# Reshaping a nanobody for ribosomal protein L13

The target is the 50S ribosomal protein L13 from the Parcubacteria group, a component of the large ribosomal subunit. The site considered here combines helices and loops, with both charged and hydrophobic side chains.

Target sequence: MIKHEINAENMSMGRVASQATHYLRGKHLPSFNPRILPQVEVTISNIDKIKFTGQKYAKKVFYHYSGYHGGLKTRKLSELWEKEPKEVVRYCVYRMLPKNKSRDKIIRHLKIN

Starting nanobody: QVQLVETGGGLVQPGGSLKLSCAASGSIGFILNMGWYRQAPGKQRELVATMFFSGSIKSEDSVKGRFTISRDNAKNTVYLQMNSLKPEDTAVYYCNARIIRRDYYEYWGQGTQVTVSS

Modelled complex:
């Protein structure tokens, strides 16, 4: 298992996610094969020191759909960040991964301290 | 659409055990967390335990040490092992999943009754 570490201090969320995705996919390796599950583990540290630039993450809103009584509501990404910052980072990496059967297995090689 | 199906409820004596299961099916996107809430008669629905995809667990203090949440990612299934059951645990237990695709979606199961009585 090849291991990579990313220090997120002073990096934007997009830059962190892009670097993590690049390594998780194994594209940096001479043996890269998109049909084989990459044997690369990525650890991200200092996510509390990620820089939020521009309005993209501050203004990102999800519509909250519930089958239980309560109707349509909205959820801000910034609120999710404050409560579950590791899950926000993982989500940002996940959305950059290719949409294929390996995606869910690849994301398991991501560790966030 | 995502559907949540709970199983494992029932009647049990104080001190007994039950294991709840909740399977998610359908167009499942990015699962943020899956877990269990409960609602006793005349009370508000309250969190019991939930597991985030990262493995982080949040649970109500009154069930810590007695209830254990676990999952099978291949089956998109979450389990709640309930030990040392008390009459106060009597409630309808609802599976809950928070999922992100383009938007944020929260899904609920129909609920399964857990009754603890002598």
């Amino acid at each position: 298992m090849i291991k990579h570490e990313i220090n997120a201090e002073n990096m934007s969320m997009g830059r962190v996610a892009s670097q993590a995705t690049h390594y998780l996919r194994g594209k940096h390796l001479p043996s890269f094969n998109p049909r084989i599950l990459p044997q690369v583990e990525v650890t991200i540290s200092n996510i509390d020191k990620i820089k939020f630039t521009g309005q993209k993450y501050a203004k990102k809103v999800f519509y909250h759909y519930s089958g239980y009584h309560g109707g349509l509501k909205t959820r801000k990404l910034s609120e999710l960040w404050e409560k579950e910052p590791k899950e926000v980072v993982r989500y940002c990496v996940y959305r950059m991964l290719p949409k294929n059967k390996s995606r869910d297995k690849i994301i398991r090689h991501l560790k966030i301290n | 659409q995502v559907q949540l199906v709970e199983t494992g409820g029932g009647l049990v004596q104080p001190g007994g055990s039950l294991k709840l299961s909740c399977a998610a099916s359908g167009s499942i996107g990015f699962i943020l967390n899956m877990g269990w809430y409960r609602q006793a008669p005349g009370k508000q629905r309250e969190l019991v335990a939930t597991m985030f995809f990262s493995g982080s667990i949040k649970s109500e203090d009154s069930v810590k040490g007695r209830f254990t949440i676990s999952r099978d990612n291949a089956k998109n299934t979450v389990y709640l092992q309930m030990n040392s059951l008390k009459p106060e645990d009597t409630a309808v237990y609802y599976c809950n999943a928070r999922i992100i695709r383009r938007d944020y979606y929260e899904y609920w199961g129909q609920g399964t009754q857990v009754t603890v009585s002598s």

Every structure and binding outcome below comes from computation, not experiment. Residues are numbered sequentially along each chain, without an antibody numbering scheme, and all changes are to the binder. Each mutant is made from, and compared with, the best design so far. At first that is the starting nanobody, which has no reliably modelled position on the target.

## 1. Gly29→Asn and Tyr104→Phe

Would these changes, in CDR1 and CDR3, be worth keeping? No, predicted binding declines. One adds an amide to a flexible spot and the other removes a hydroxyl, but neither design docks convincingly, so contacts cannot explain the result.

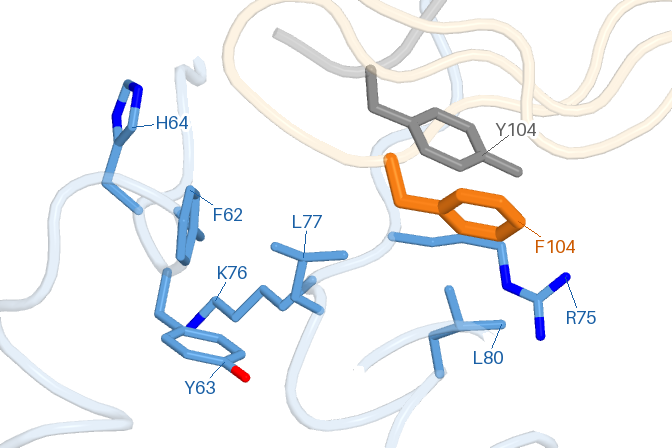
Tyr104→Phe near target Tyr63, Arg75 and Leu80, with the old side chain gray, the new one orange and target residues blue. Each close-up shows one of several predicted models, with close polar atoms joined by dashes; the discussion ignores those that don't recur across predictions.

## 2. Leu32→Asn and Tyr104→Phe

Does this mutant bind less well than the starting design? Yes, less well in the prediction. A hydrophobic CDR1 residue turns polar alongside the same CDR3 change, and there is still no dependable interface to interpret.

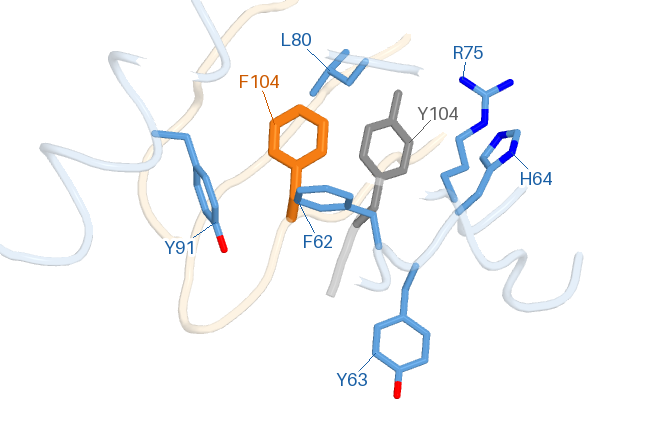
Tyr104→Phe with target Tyr63, Arg75, Leu80 and Tyr91.

## 3. Phe30→Tyr and Asp103→Arg

What do these changes do to affinity? They raise predicted affinity greatly, and both are kept. The nanobody now docks credibly, with Tyr30 in CDR1 against target Tyr91 and Tyr94, and Arg103 in CDR3 against target Tyr63. Aromatic rings and arginine's flat, positive tip both suit tyrosine faces, though the credit cannot be divided.

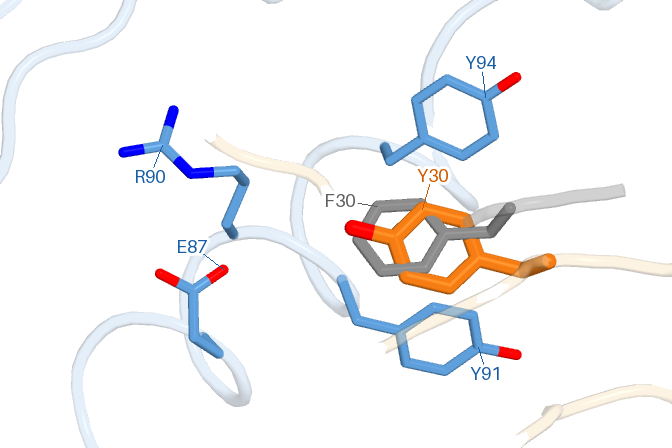
Phe30→Tyr with target Glu87, Arg90, Tyr91 and Tyr94.

## 4. Leu32→Phe and Phe53→Asn

Are these changes likely to strengthen binding? Yes, a large gain is predicted, and both carry forward. Leu32 touches target Leu80 and Glu87, whereas Phe32 also reaches Glu84 and Val88, probably filling that helical surface better. In CDR2, position 53 trades packing on target Tyr94 for a hydrogen bond to Arg90. The nanobody shifts: its Ser54 gains a backbone hydrogen bond to target Glu87, while its Arg103 leaves target Tyr63.

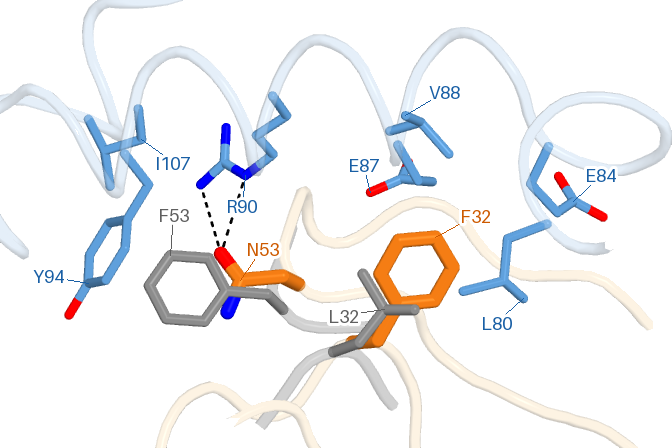
Leu32→Phe and Phe53→Asn with target Leu80, Glu87, Val88, Arg90 and Tyr94.

## 5. Asn53→Phe and Glu106→Asp

Would this pair be worth adopting? Not especially; computed binding barely changes, so neither is kept. Phe53 swaps the bond to target Arg90 back for packing on Tyr94. In CDR3, the shorter Asp106 retains the salt bridge to target Arg75 but loses its packing there and a backbone bond to Lys73. Binder Tyr105 newly touches target His69, so gains and losses may cancel.

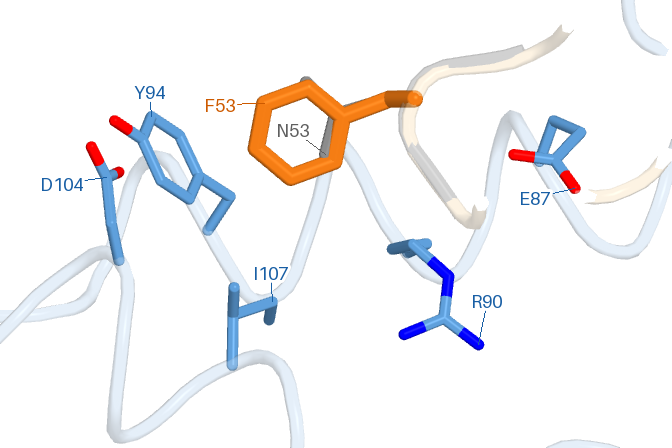
Asn53→Phe with target Glu87, Arg90 and Tyr94.

## 6. Ser54→Thr and Tyr104→Arg

Does this mutant bind less well than the best design so far? Yes, it is modelled to bind far less well. Thr54 preserves serine's hydrogen bonds to target Glu87. Tyr104, however, packs on target Arg75 and Leu80 and bonds backbone to backbone with Arg75, and Arg104 abandons all this for target Tyr65. The nanobody shifts, and its Phe32 loses target Val88. A positive side chain may be unwelcome beside Arg75.

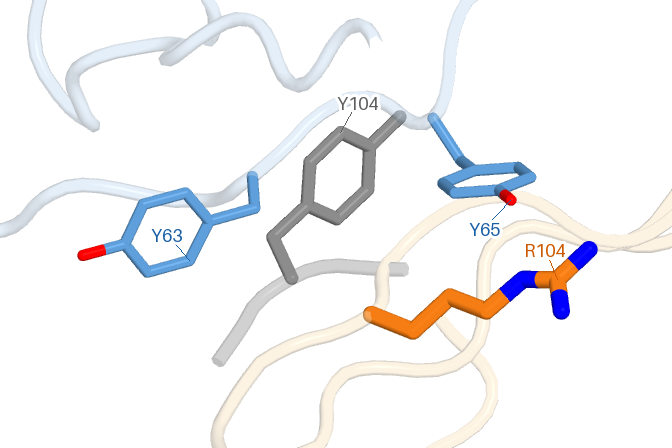
Tyr104→Arg with target Tyr63 and Tyr65, the old binder overlaid on the new pose.

## 7. Tyr30→Leu, Phe52→His and Tyr104→Asp

What does this trio do to affinity? It reduces predicted affinity sharply. Three rings are replaced: Tyr30 on target Tyr91 and Tyr94, Phe52 of CDR2 on target Glu84 and Glu87, and Tyr104 on target Arg75 and Leu80. Smaller or more polar substitutes plausibly remove too much packing, but the mutant has no trustworthy placement to check.

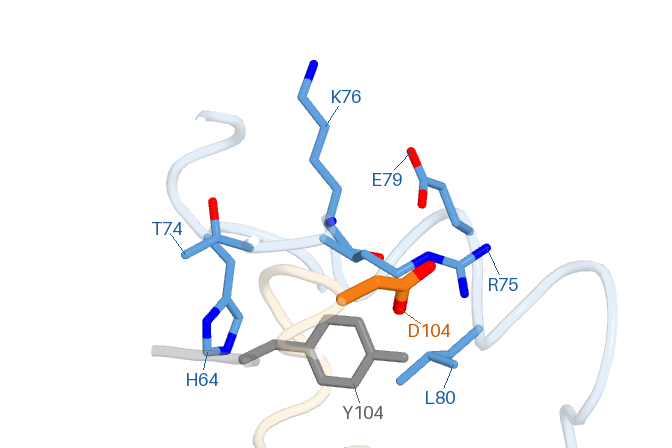
Tyr104→Asp with target Thr74, Arg75 and Leu80, the mutant overlaid on the earlier design's pose.

## 8. Ser54→Arg, Tyr104→Phe and Tyr105→Asp

Are these changes likely to strengthen binding? No, they are predicted to weaken it greatly, and docking again becomes uncertain. Arg54 puts a long, positive chain where serine bonds to target Glu87 and touches Arg90. Asp105 removes a CDR3 ring resting on target Leu72 and Thr74. Either seems more disruptive than the hydroxyl lost at 104, though none is tested alone.

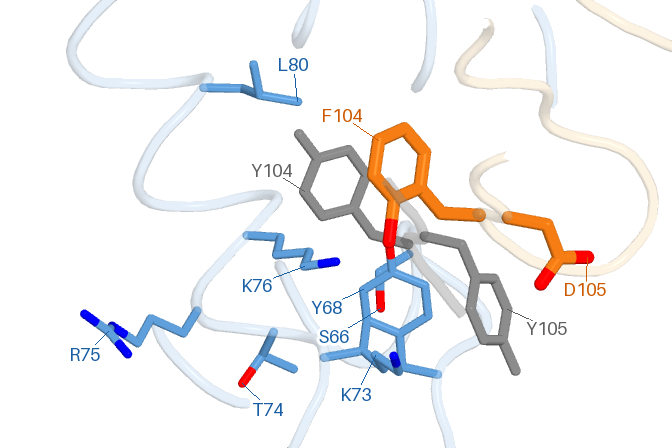
Tyr104→Phe and Tyr105→Asp with target Lys73, Thr74, Arg75 and Leu80.

## 9. Phe32→Leu and Ser56→Tyr

Would these be worth keeping? No, modelled binding falls steeply. Leu32 holds only target Leu80, giving up Glu84, Glu87 and Val88, while Tyr56 in CDR2, like the serine, merely grazes the target. Binder Ser54 also loses its backbone bond to target Glu87. This supports a role for the ring at 32, although Tyr56 may share the blame.

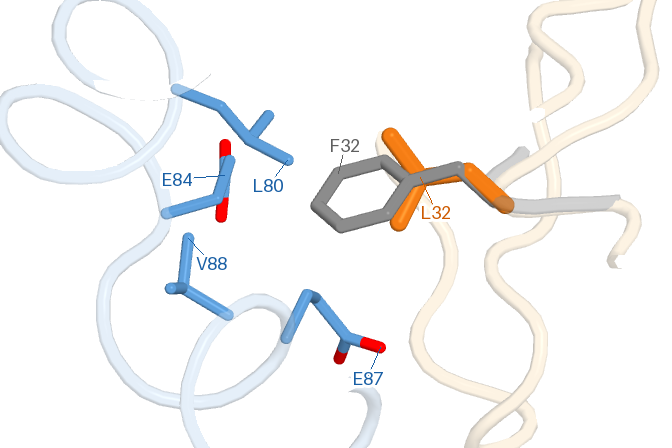
Phe32→Leu with target Leu80, Glu84, Glu87 and Val88.

## 10. Asn53→Tyr and Glu106→Tyr

Does this mutant bind less well? Yes, according to the prediction. Tyr53 exchanges the bond to target Arg90 for packing on Tyr94 and a hydrogen bond to target Asp104. Tyr106 still lies on target Arg75 but loses the salt bridge and the backbone bond to Lys73. Binder Ser54's backbone bond goes too, and the added rings apparently cannot repay these losses.

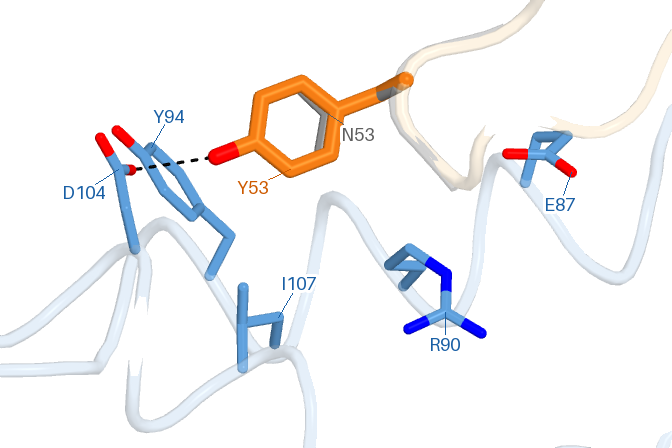
Asn53→Tyr with target Arg90, Tyr94 and Asp104.

## 11. Lys58→Arg, Arg98→Thr and Tyr104→Pro

What do these changes do to affinity? They raise it in the prediction, and all three are kept. Arg58 in CDR2 maintains lysine's packing and salt bridge with target Glu84. In CDR3, Arg98 sits close to the like-charged target Arg75, whereas Thr98 packs on it and forms a hydrogen bond. Pro104 retains tyrosine's backbone bond and its packing on target Arg75 and Leu80. Relieved repulsion and a stiffer loop are plausible reasons for the gain, which comes despite binder Glu106 losing its salt bridge.

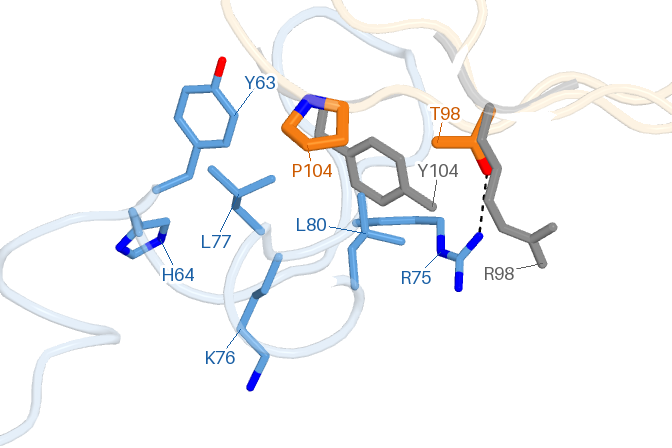
Tyr104→Pro and Arg98→Thr with target Arg75, Leu77 and Leu80.

## 12. Arg101→Tyr and Arg102→Glu

Are these CDR3 changes likely to strengthen binding? No, they are predicted to be about neutral and are not kept. Either residue at 101 only brushes target Tyr91. Arg102 has no lasting contact, and Glu102 scarcely reaches target His69. Such peripheral positions seem to tolerate even a charge reversal.

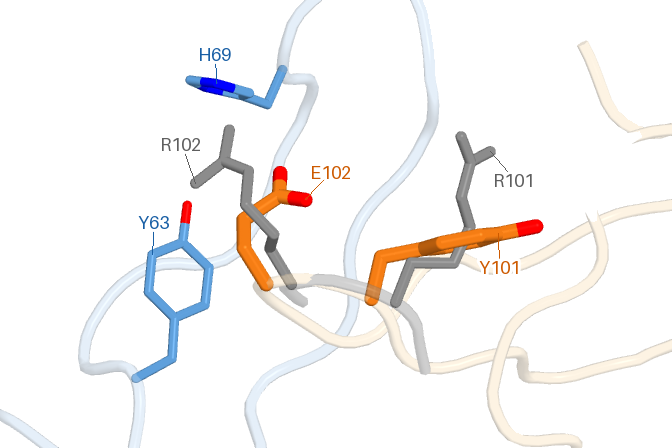
Arg102→Glu and Arg101→Tyr with target Tyr63 and His69.

## 13. Tyr30→Phe, Asn53→Phe and Pro104→Leu

Would this set be worth adopting? No, computed binding declines markedly. Phe30 keeps target Tyr91 and Tyr94, Phe53 packs on both and on Arg90, and Leu104 adds target Leu77 to proline's contacts. Yet Asn53's hydrogen bond, Ser54's backbone bond and proline's rigidity are gone, and binder Phe32 leaves target Glu84. The contacts do not fully explain so large a drop.

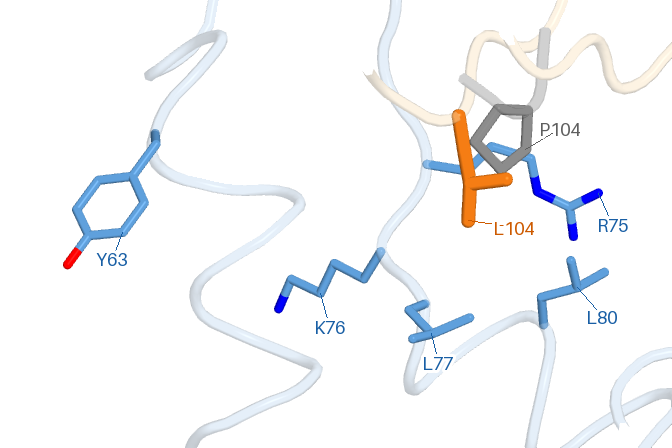
Pro104→Leu with target Arg75, Leu77 and Leu80.

## 14. Tyr30→Leu and Phe32→Tyr

Does this mutant bind less well? Yes, far less well, the model suggests. Leu30 still meets target Tyr91 and Tyr94, and adds Arg90, but lacks a ring. Tyr32 bonds to the backbone of target Leu80 and loses Val88. CDR2 contacts rearrange, with binder Phe52 leaving target Glu87 and Ser54 switching a hydrogen bond from Glu87 to Glu84. The added hydroxyl may disturb a close fit.

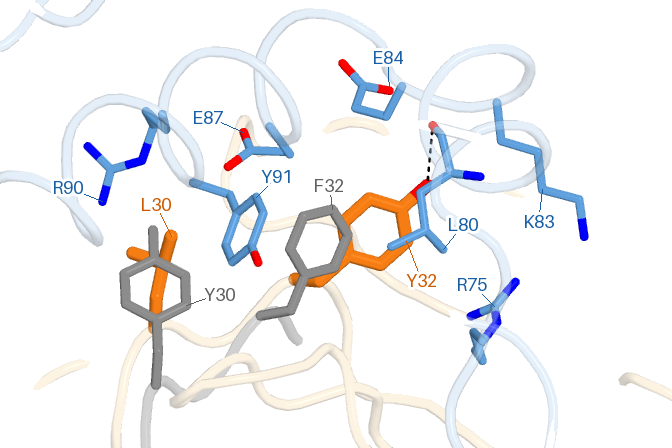
Phe32→Tyr and Tyr30→Leu with target Leu80, Glu84, Glu87 and Tyr91.

## 15. Asn53→Arg and Arg103→Asp

What does this pair do to affinity? It lowers predicted affinity. Arg53 gains a salt bridge to target Asp104 and a hydrogen bond to Tyr94, but replaces asparagine's bond to Arg90 with packing between like charges. Arg103, by now back on target Tyr63, becomes an aspartate touching Tyr65 instead. Either change could be costly.

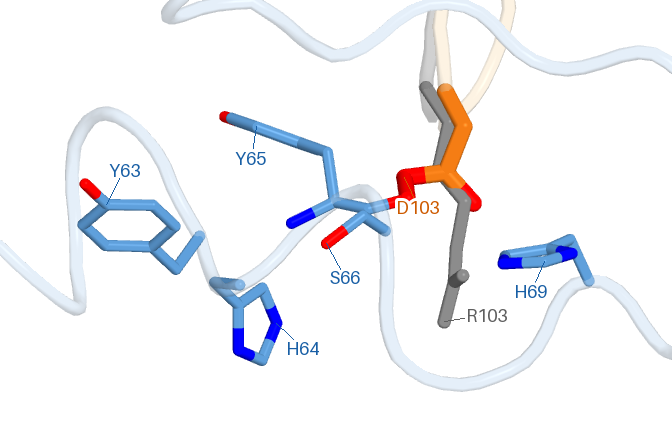
Arg103→Asp with target Tyr63 and Tyr65.

## 16. Tyr30→Phe and Asn53→Arg

Are these changes likely to strengthen binding? No, weaker binding is predicted. Phe30 keeps both target tyrosines, while Arg53 again bridges to target Asp104 and presses on Arg90 without asparagine's hydrogen bond. A second decline with Arg53 casts suspicion on it, though the missing hydroxyl at 30 may also matter.

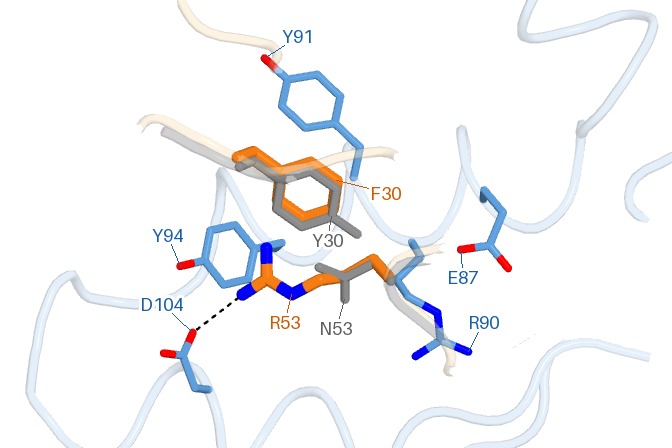
Tyr30→Phe and Asn53→Arg with target Arg90, Tyr91, Tyr94 and Asp104.

## What this target wants

The best design overall is mutant 11, carrying Phe30→Tyr, Leu32→Phe, Phe53→Asn, Lys58→Arg, Arg98→Thr, Asp103→Arg and Tyr104→Pro. It docks confidently and is predicted to bind far better than the start.

Final nanobody: QVQLVETGGGLVQPGGSLKLSCAASGSIGYIFNMGWYRQAPGKQRELVATMFNSGSIRSEDSVKGRFTISRDNAKNTVYLQMNSLKPEDTAVYYCNATIIRRRPYEYWGQGTQVTVSS

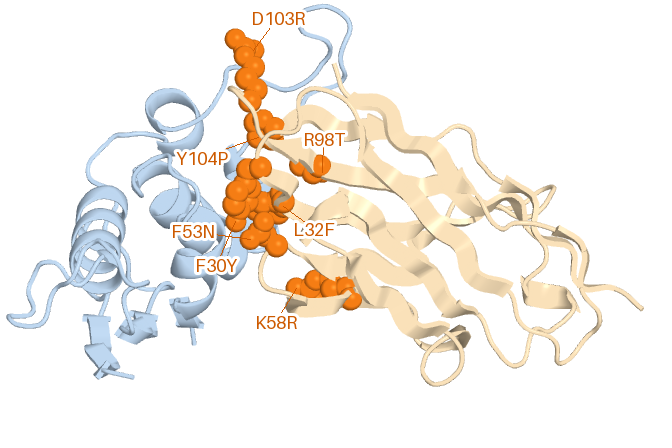
The final complex, with the target pale blue, the binder pale orange and the changed side chains as orange spheres.

Because changes always come in groups, individual preferences are inferences. On the target's helices, the predictions favor binder rings: Tyr30 on target Tyr91 and Tyr94, Phe32 between Leu80 and Val88, and Phe52 on Glu84 and Glu87. Beside them, they favor a small hydrogen bonder at binder 54 for target Glu87 and a positive residue at 58 for Glu84. Asparagine at 53 suits target Arg90, although phenylalanine is tolerated in one pairing.

Along the target's loop, they favor backbone bonds from binder Pro104 and Glu106 to target Arg75 and Lys73, with neutral, polar Thr98 beside Arg75. Binder Arg103 covers target Tyr63, and Tyr105 covers Leu72 and Thr74. Binder positions 101 and 102 appear permissive.

The predictions discourage positive charge next to target Arg75 or Arg90, charged residues at binder 104, loss of the interface rings, a hydroxyl on the ring at 32, and extra bulk that costs established hydrogen bonds.